# A nanobody loop against the strands of QueH

The starting design was a 126-residue nanobody (VHH) set against the bacterial enzyme epoxyqueuosine reductase QueH. Every structure and every effect on binding described here was predicted by computation, not measured.

Target sequence: MNKEKLLLHSCCAPCAAYIAGKLAKDFILTLFFYNPNIQPKYEYTRRLSEIKRFAKAKGIGLIEAEYDAPDWFNRTVDHAADPEKGGRCGICFSKRLEKTARFAKENNFDIWGTTLTISPHKSASVINCIGKNLEDEYNIAFLESDFKKQDGFKKSMEIARVYDFYRQDYCGCLYSQIRK

Starting nanobody: EVQLVESGGGLVQPGGSLRLSCAASGFDDFRKYTIHWVRRAPGKGEELVARIYPGDGSTYYADSVKGRFTISADISKNTAYLQMNSLRVEDTAVYYCARGPGKIYVENSLYLLDHWGQGTLVTVSS

Co-folded model of the target and the binder:
């Protein structure tokens, strides 16, 4: 039987590498890079370059969606002062996950998911709630997950050392960087 | 409605040249998609020939056509082209224009194609 085609939203190489290793046996995996939140453009390009290197090395498909940073700012501007994990981050997750779900439906994927749940600083329950709502809205299966489990973040950092991946020091958005 | 319409096929002698066109309509932004030329020779499966991402001009070519075929795009006309030079009998096939999502970073992208044109026949014969 043919494996299901999984579209995996991906924001960084270390996380994508770990999670792809877990999922490749069960799915025909395609990575989806849609991260308009990452600023400046140099940081976006740097993270994309690392994920391209990984995907090429493993023969895994990678699709880059548009970098629509102006639209991202329009949606988040009224929440600039929100604390981390507040309303702004919820809008950011929703925009990225909605694009992934819609893309998966429109392009004949069977199921979609996200690497976002690997972060110790992000709520898996919030991310999974958004994903489940989008599953219902677009009628496309969402892979509910918590990739933090079984030391997922630690394992992703170990893979980063092996591949000599760039290790980011902020989530990507300028609002989070300003507070440093 | 997304549509892809091929044109420019025909009969040509070995060593000759032919230019295929793929007119795209119904796209929200032609630059956001990868356009493929795929061919199906008699009795054979589908072969990716070339693809282009009009957003930055990135291209890919199958080894069988490198140095002989050139893919290009005219964003203002929402049209992709396949210039085929030094044609051989084995290039005989129905050539399809097909759309892939986003900018694609994998050699075999056939599994990602969501919209196909009707095809145009290219016959290379003496």
């Amino acid at each position: 039987m043919n494996k299901e085609k999984l579209l995996l939203h991906s924001c960084c190489a270390p996380c994508a590498a770990y999670i792809a290793g877990k999922l490749a046996k069960d799915f025909i995996l395609t990575l989806f890079f849609y991260n308009p939140n990452i600023q400046p453009k140099y940081e976006y390009t740097r993270r994309l370059s690392e994920i391209k290197r990984f995907a090429k090395a493993k023969g895994i498909g990678l699709i880059e969606a548009e970098y629509d940073a102006p639209d991202w700012f329009n949606r988040t501007v009224d929440h600039a002062a929100d604390p981390e994990k507040g309303g702004r981050c919820g809008i950011c997750f929703s925009k990225r996950l909605e694009k992934t779900a819609r893309f998966a439906k429109e392009n004949n994927f069977d199921i979609w998911g996200t690497t976002l749940t690997i972060s110790p600083h992000k709520s898996a329950s919030v991310i999974n709630c958004i994903g489940k709502n989008l599953e219902d809205e677009y009628n496309i299966a969402f892979l509910e997950s918590d990739f933090k489990k079984q030391d997922g973040f630690k394992k992703s950092m170990e893979i980063a050392r092996v591949y000599d991946f760039y290790r980011q020091d902020y989530c990507g958005c300028l609002y989070s960087q300003i507070r440093k | 409605e997304v549509q892809l319409v091929e044109s420019g096929g025909g009969l040509v002698q070995p060593g000759g040249s032919l230019r295929l066109s793929c007119a795209a309509s119904g796209f929200d932004d032609f630059r956001k998609y990868t356009i493929h030329w795929v061919r199906r020779a008699p009795g054979k499966g589908e072969e990716l020939v070339a693809r282009i991402y009009p957003g930055d001009g990135s291209t890919y070519y199958a080894d069988s056509v490198k140095g002989r075929f050139t893919i290009s795009a005219d964003i203002s006309k929402n049209t992709a082209y396949l210039q085929m030079n030094s044609l051989r009998v084995e290039d005989t096939a129905v050539y399809y224009c097909a759309r892939g999502p986003g900018k694609i970073y994998v050699e075999n992208s056939l599994y990602l194609l969501d919209h196909w044109g009707q095809g145009t026949l290219v016959t290379v014969s003496s």

Residues are numbered sequentially along each chain, not by an antibody scheme.

The nanobody made nearly all its contacts through its third binding loop, CDR3. The backbones of its K103 and Y105 hydrogen-bonded to those of target E64 and L62, much as neighbouring strands pair in a sheet. Binder P101 rested against a target helix, Y111 reached the strand carrying target I28 and T30, and L112 lay against target I63 and F109. From CDR1, K32 formed a salt bridge with target E66.

Each mutant was made from the best design so far, called the reference, and compared with it.

## Along the target strand and the nearby helix

The first mutation, V106S, replaced a binder valine that lay against target G61. The mutant scored above the starting design. The serine formed a hydrogen bond to the backbone of target L62, which suggests that a small polar side chain suited this exposed stretch of backbone better than a purely hydrocarbon one. V106S was carried forward in the new reference.

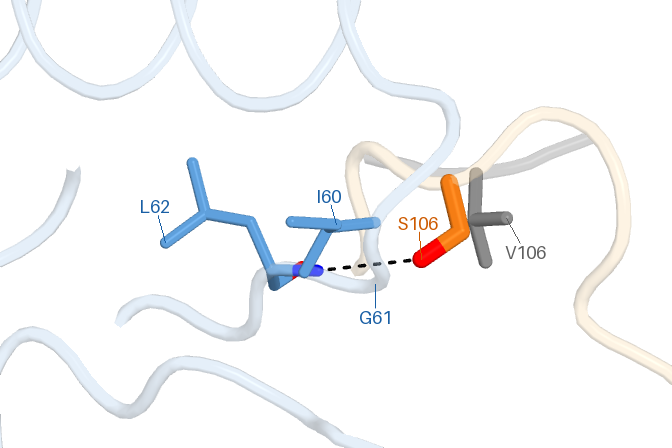
V106S beside target I60, G61 and L62, with the old side chain in gray, the new one in orange and target residues in blue. In every panel, a dashed line is a polar contact in that particular model; a bond that most other predictions lack is treated as absent in the text.

P101T changed the binder proline that rested on the target's helical F103 and N107. The two designs ranked about level, and the reference kept its proline. Threonine touched the same residues and added a hydrogen bond to N107. A surface hydrogen bond often just replaces one to water, which may be why it brought no clear gain.

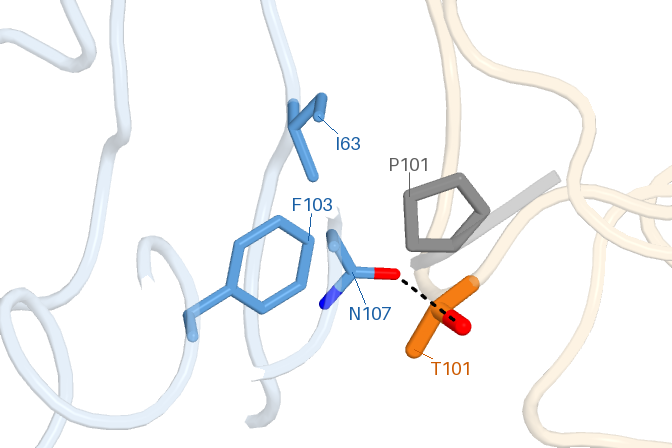
P101T with target I63, F103 and N107.

Binder K103 paired its backbone with that of target E64, and K103I gave it a branched, uncharged side chain. The modelled interaction got much weaker. Isoleucine kept the backbone pairing and leaned against E64, but binder S106 lost its hydrogen bond to target L62. Removing a positive charge beside the acidic E64 may also have been costly.

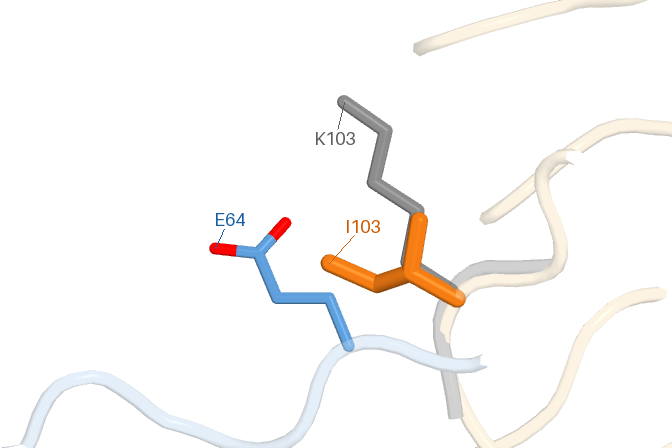
K103I next to target E64.

K103Y put an aromatic ring in place of the same lysine opposite target E64. This mutant ranked far lower than the reference. It could not be placed reliably on the target, so its contacts are unknown. Like the isoleucine result, it fits a preference for a flexible, positively charged side chain here.

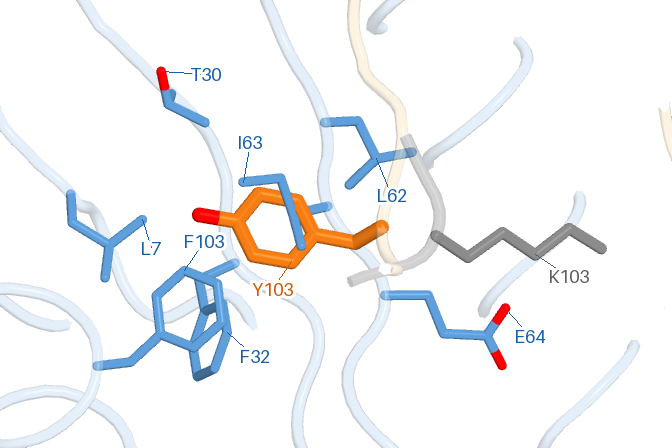
K103Y laid onto the reference pose, among target residues including F32, I63, E64 and F103.

## Side chains facing the strands

Binder Y111 lay against target I28 and hydrogen-bonded to T30. Y111L exchanged it for leucine, and the mutant came out far behind in the prediction. No dependable binding arrangement emerged. Leucine is hydrophobic, but it has neither tyrosine's reach nor its hydroxyl, and either loss could have mattered.

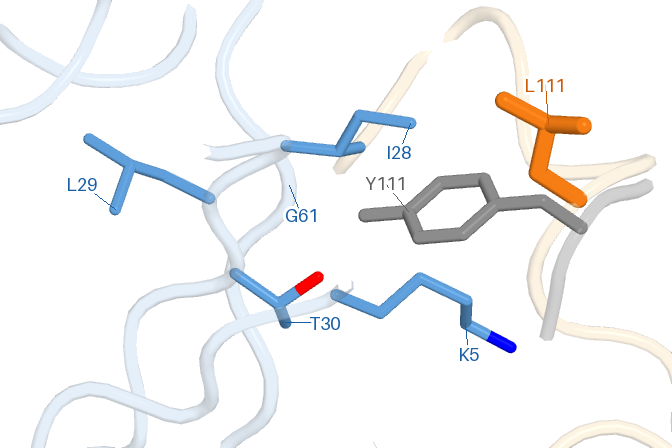
Y111L with target K5, I28, L29, T30 and G61.

Y105R altered a binder tyrosine that touched target K52 and L62, paired with the L62 backbone and hydrogen-bonded to E64. It scored far below the reference, and the model left the nanobody's position uncertain. One possible reason is that arginine brought a positive charge onto a partly hydrophobic surface, close to the positive K52.

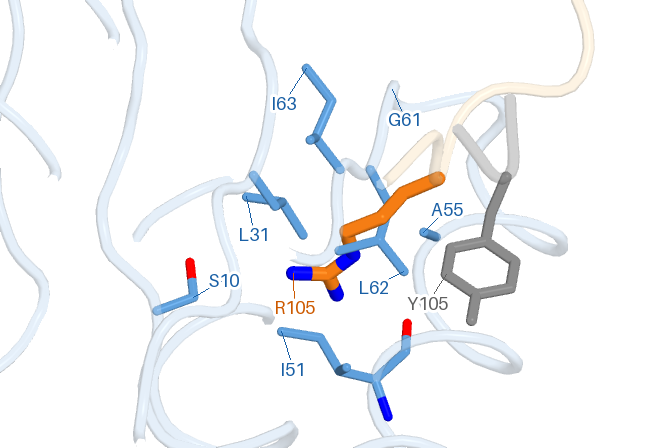
Y105R overlaid on the reference pose, near target residues including I51, A55 and L62.

Y111S shortened the binder tyrosine at target I28 and T30 to a serine. The mutant ranked much lower, with no trustworthy placement on the target. Serine has a hydroxyl too, but probably held it too close to the binder's backbone to stand in for tyrosine's.

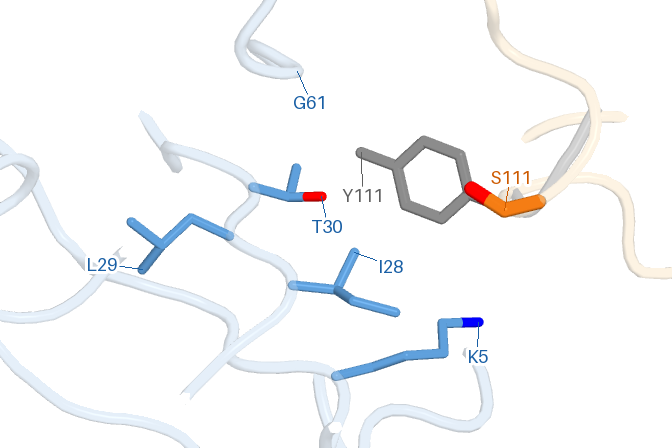
Y111S with target K5, I28, L29, T30 and G61.

Binder I104 only grazed target L62 and I63, and I104L swapped it for its isomer. The modelled interaction got stronger, and the mutant became the reference, now carrying V106S/I104L.

The leucine itself made just as little contact, and the changes appeared around it. Binder K103 gained a salt bridge with target E64, N108 settled against target G59, and Y111 hydrogen-bonded to the backbone of target L29. Meanwhile binder S106 lost its bond to L62, and L112 drew away from I63. Moving the side chain's branch point away from the backbone may have let the loop sit better overall.

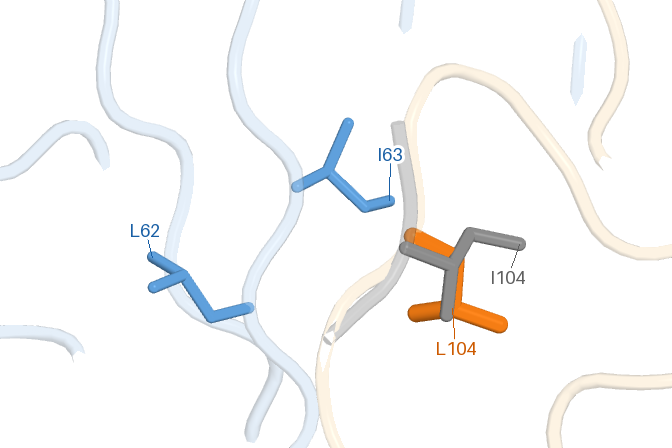
I104L beside target L62 and I63.

In this reference, binder L112 rested against target T30 and F109. L112Q made it polar while keeping a similar size. The mutant fell far behind in the prediction and had no well-defined position on the target. An amide was probably a poor substitute for hydrocarbon beside the F109 ring.

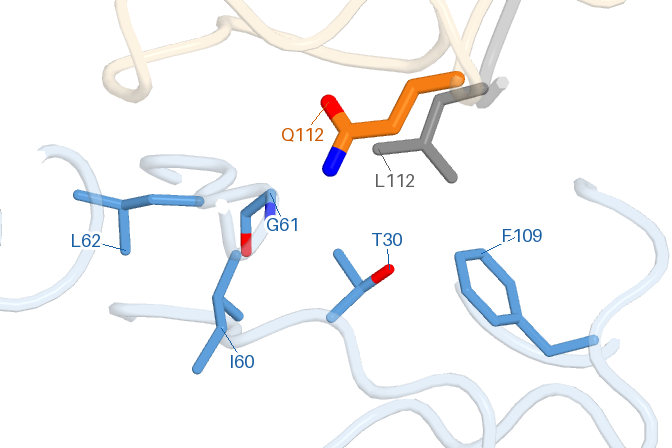
L112Q superimposed on the reference pose, with target T30, I60, G61, L62 and F109.

Y105L placed a leucine where the binder tyrosine still touched target K52 and L62 and hydrogen-bonded to E64. It scored above the reference and was kept, giving V106S/I104L/Y105L.

Leucine preserved the backbone pairing with target L62 and nestled among L48, L62 and E64. Next door, binder S106 closed in on target G61 and L62 and regained its hydrogen bond to the L62 backbone. The tyrosine's bond to E64 was evidently dispensable. Taken with Y105R, this suggests a site suited to a compact hydrophobic side chain.

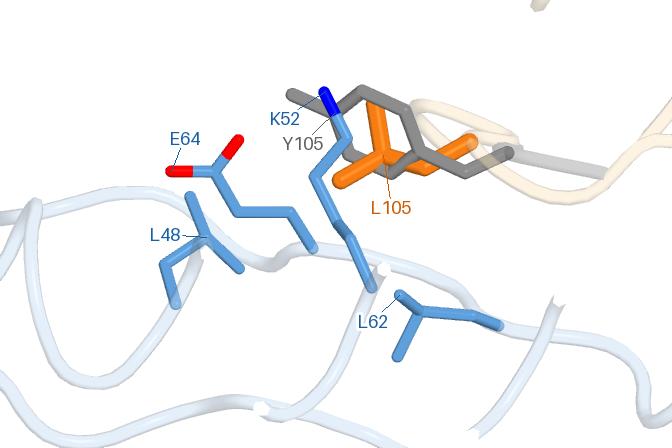
Y105L among target L48, K52, L62 and E64.

## The glycine between strand and helix

Binder G102 made only glancing contact with target I63 and F103, and G102L gave it a hydrophobic side chain. The modelled interaction became much weaker. The leucine touched target F32, I63, A65 and F103, and binder L112 returned to I63, but binder P101 lost contact with target N107. A longer list of contacts need not mean a better fit: the added bulk may have displaced the loop, or the backbone may have needed glycine's freedom to bend.

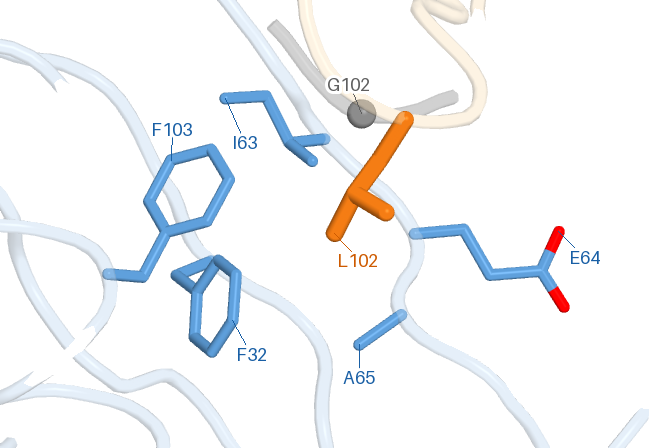
G102L with target F32, I63, E64, A65 and F103.

G102R put a long, charged side chain on the same glycine near target I63 and F103. The mutant ranked far below the reference, and the model could not settle on how it sat. With both a hydrophobic and a charged replacement faring badly, size or backbone shape seems the likelier constraint.

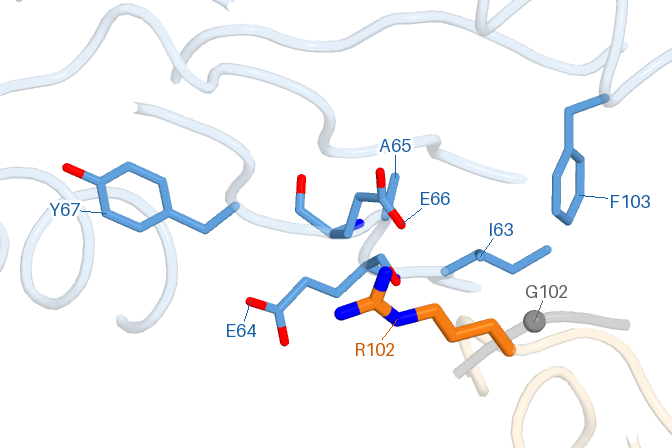
G102R laid onto the reference pose, near target I63, E64, A65, E66, Y67 and F103.

## The tyrosine at target I28 to T30

By now binder Y111 lay against target I28 and G61 and hydrogen-bonded to T30 and the L29 backbone. Y111F removed only its hydroxyl. The mutant scored below the reference. The ring stayed on I28 but lost the hydrogen bonds and the G61 contact, and binder L105 slipped off target L48. This was the cleanest sign that the hydroxyl itself contributed.

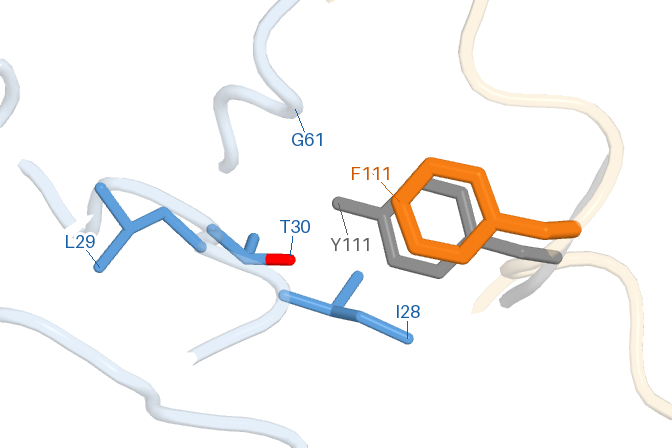
Y111F beside target I28, L29, T30 and G61.

Y111H offered the same patch a smaller ring with its own hydrogen-bonding groups. It came out behind in the prediction. Histidine only brushed target I28. Binder K103 gained contact with target E64, but L105 left target L48, and N108 lost the hydrogen bond it made to the target G59 backbone in the reference. Histidine was probably too short to reach tyrosine's partners.

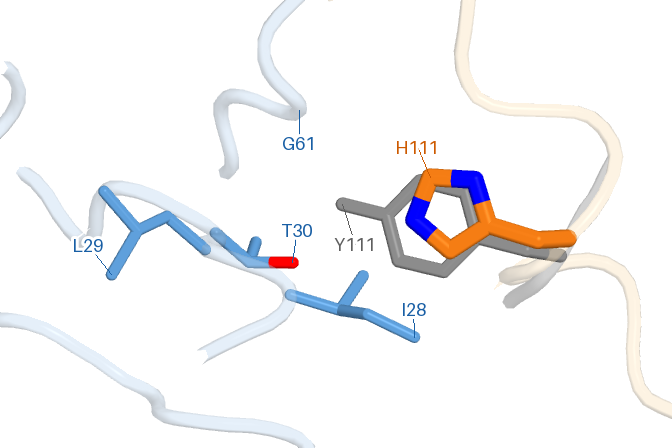
Y111H beside target I28, L29, T30 and G61.

With Y111D, a short acidic side chain took the tyrosine's place against that strand. The modelled interaction got weaker. Aspartate scarcely reached target I28, and contacts loosened along the loop: binder L104 lost target I63, L105 lost L48, and N108 lost its bond to G59.

All the replacements at 111 fit a need for tyrosine's combination of length, ring and terminal hydroxyl. The steeper drops for leucine and serine came against an earlier reference, so they do not show that aspartate is the better substitute.

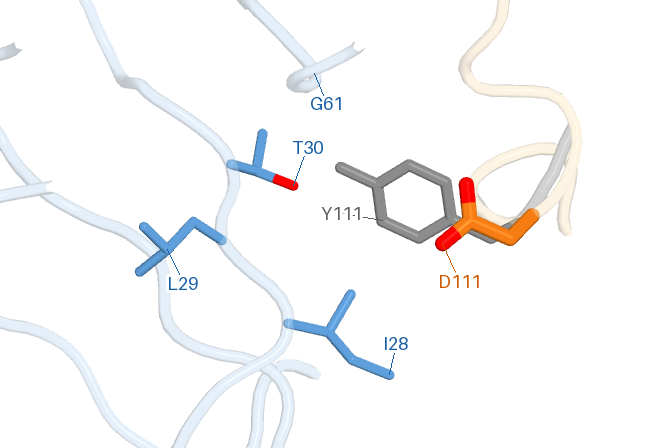
Y111D beside target I28, L29, T30 and G61.

## Around the target loop at G59

Binder N108 touched target G59 and hydrogen-bonded to its backbone. N108L substituted a nonpolar side chain of similar shape, and the mutant ranked far lower. Leucine found no lasting contact with the target. The exposed backbone of this target loop apparently called for a polar partner.

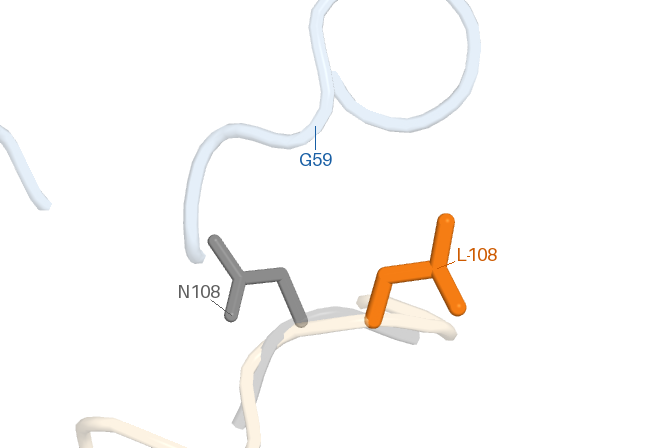
N108L near target G59.

S106W greatly enlarged the binder serine that sat against target G61 and L62 and bonded to the L62 backbone. The mutant scored far below the reference. Tryptophan lay instead against target K52, A55 and K56. Binder E107 lost a salt bridge with K56, L105 lost contact with L48, and N108 lost its bond to G59. The large ring seems to have found room at its neighbours' expense, in keeping with serine's earlier advantage over valine.

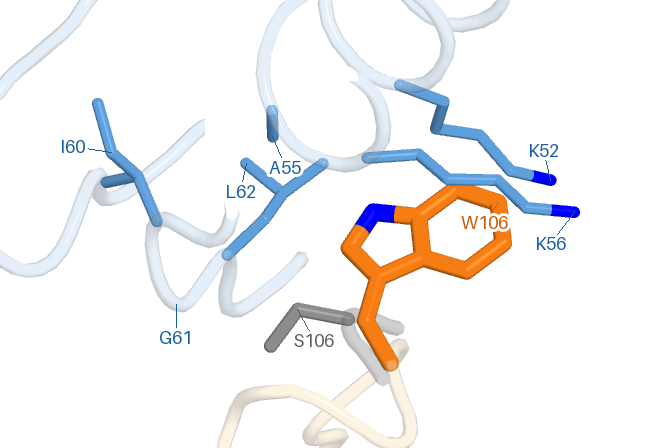
S106W with target K52, A55, K56, I60, G61 and L62.

## The interface as a whole

The best design of the series was V106S/I104L/Y105L. It ranked far higher than the starting design, although confidence in its predicted interface was only moderate.

Its sequence: EVQLVESGGGLVQPGGSLRLSCAASGFDDFRKYTIHWVRRAPGKGEELVARIYPGDGSTYYADSVKGRFTISADISKNTAYLQMNSLRVEDTAVYYCARGPGKLLSENSLYLLDHWGQGTLVTVSS

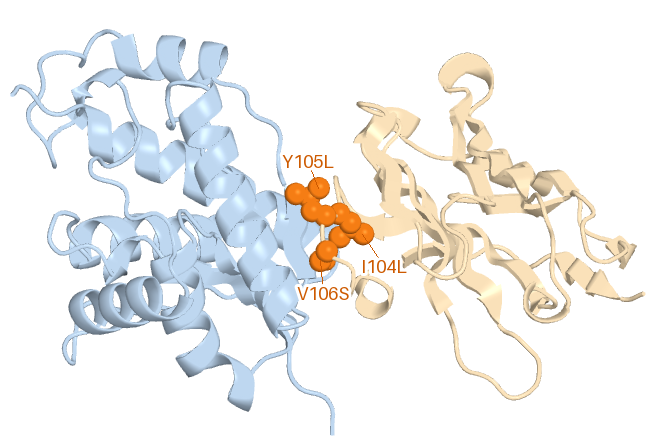
The whole final complex, with the target in pale blue, the binder in pale orange and the side chains that differ from the start as orange spheres.

For this face of QueH, the predictions favor a CDR3 that pairs its backbone with target L62 and E64 through binder positions 105 and 103. At 103 they favor lysine, whose charge complements E64, and at 105 a compact hydrophobic leucine against target L48 and L62. Leucine is preferred to isoleucine at 104, perhaps for how it seats the loop.

Where the target exposes backbone, they favor small polar side chains: binder S106 for target L62, and binder N108 for target G59. Binder E107 supplies a negative charge to target K56, though that position was never varied. Tyrosine at 111 offers both a ring for target I28 and a hydroxyl for L29 and T30, while leucine at 112 covers target F109. Position 101 accepts proline or threonine against the helix.

The predictions argue against adding bulk at binder 102 or 106, trading the lysine at 103 for a hydrophobic residue, putting arginine at 105, making 108 nonpolar or 112 polar, and replacing the tyrosine at 111.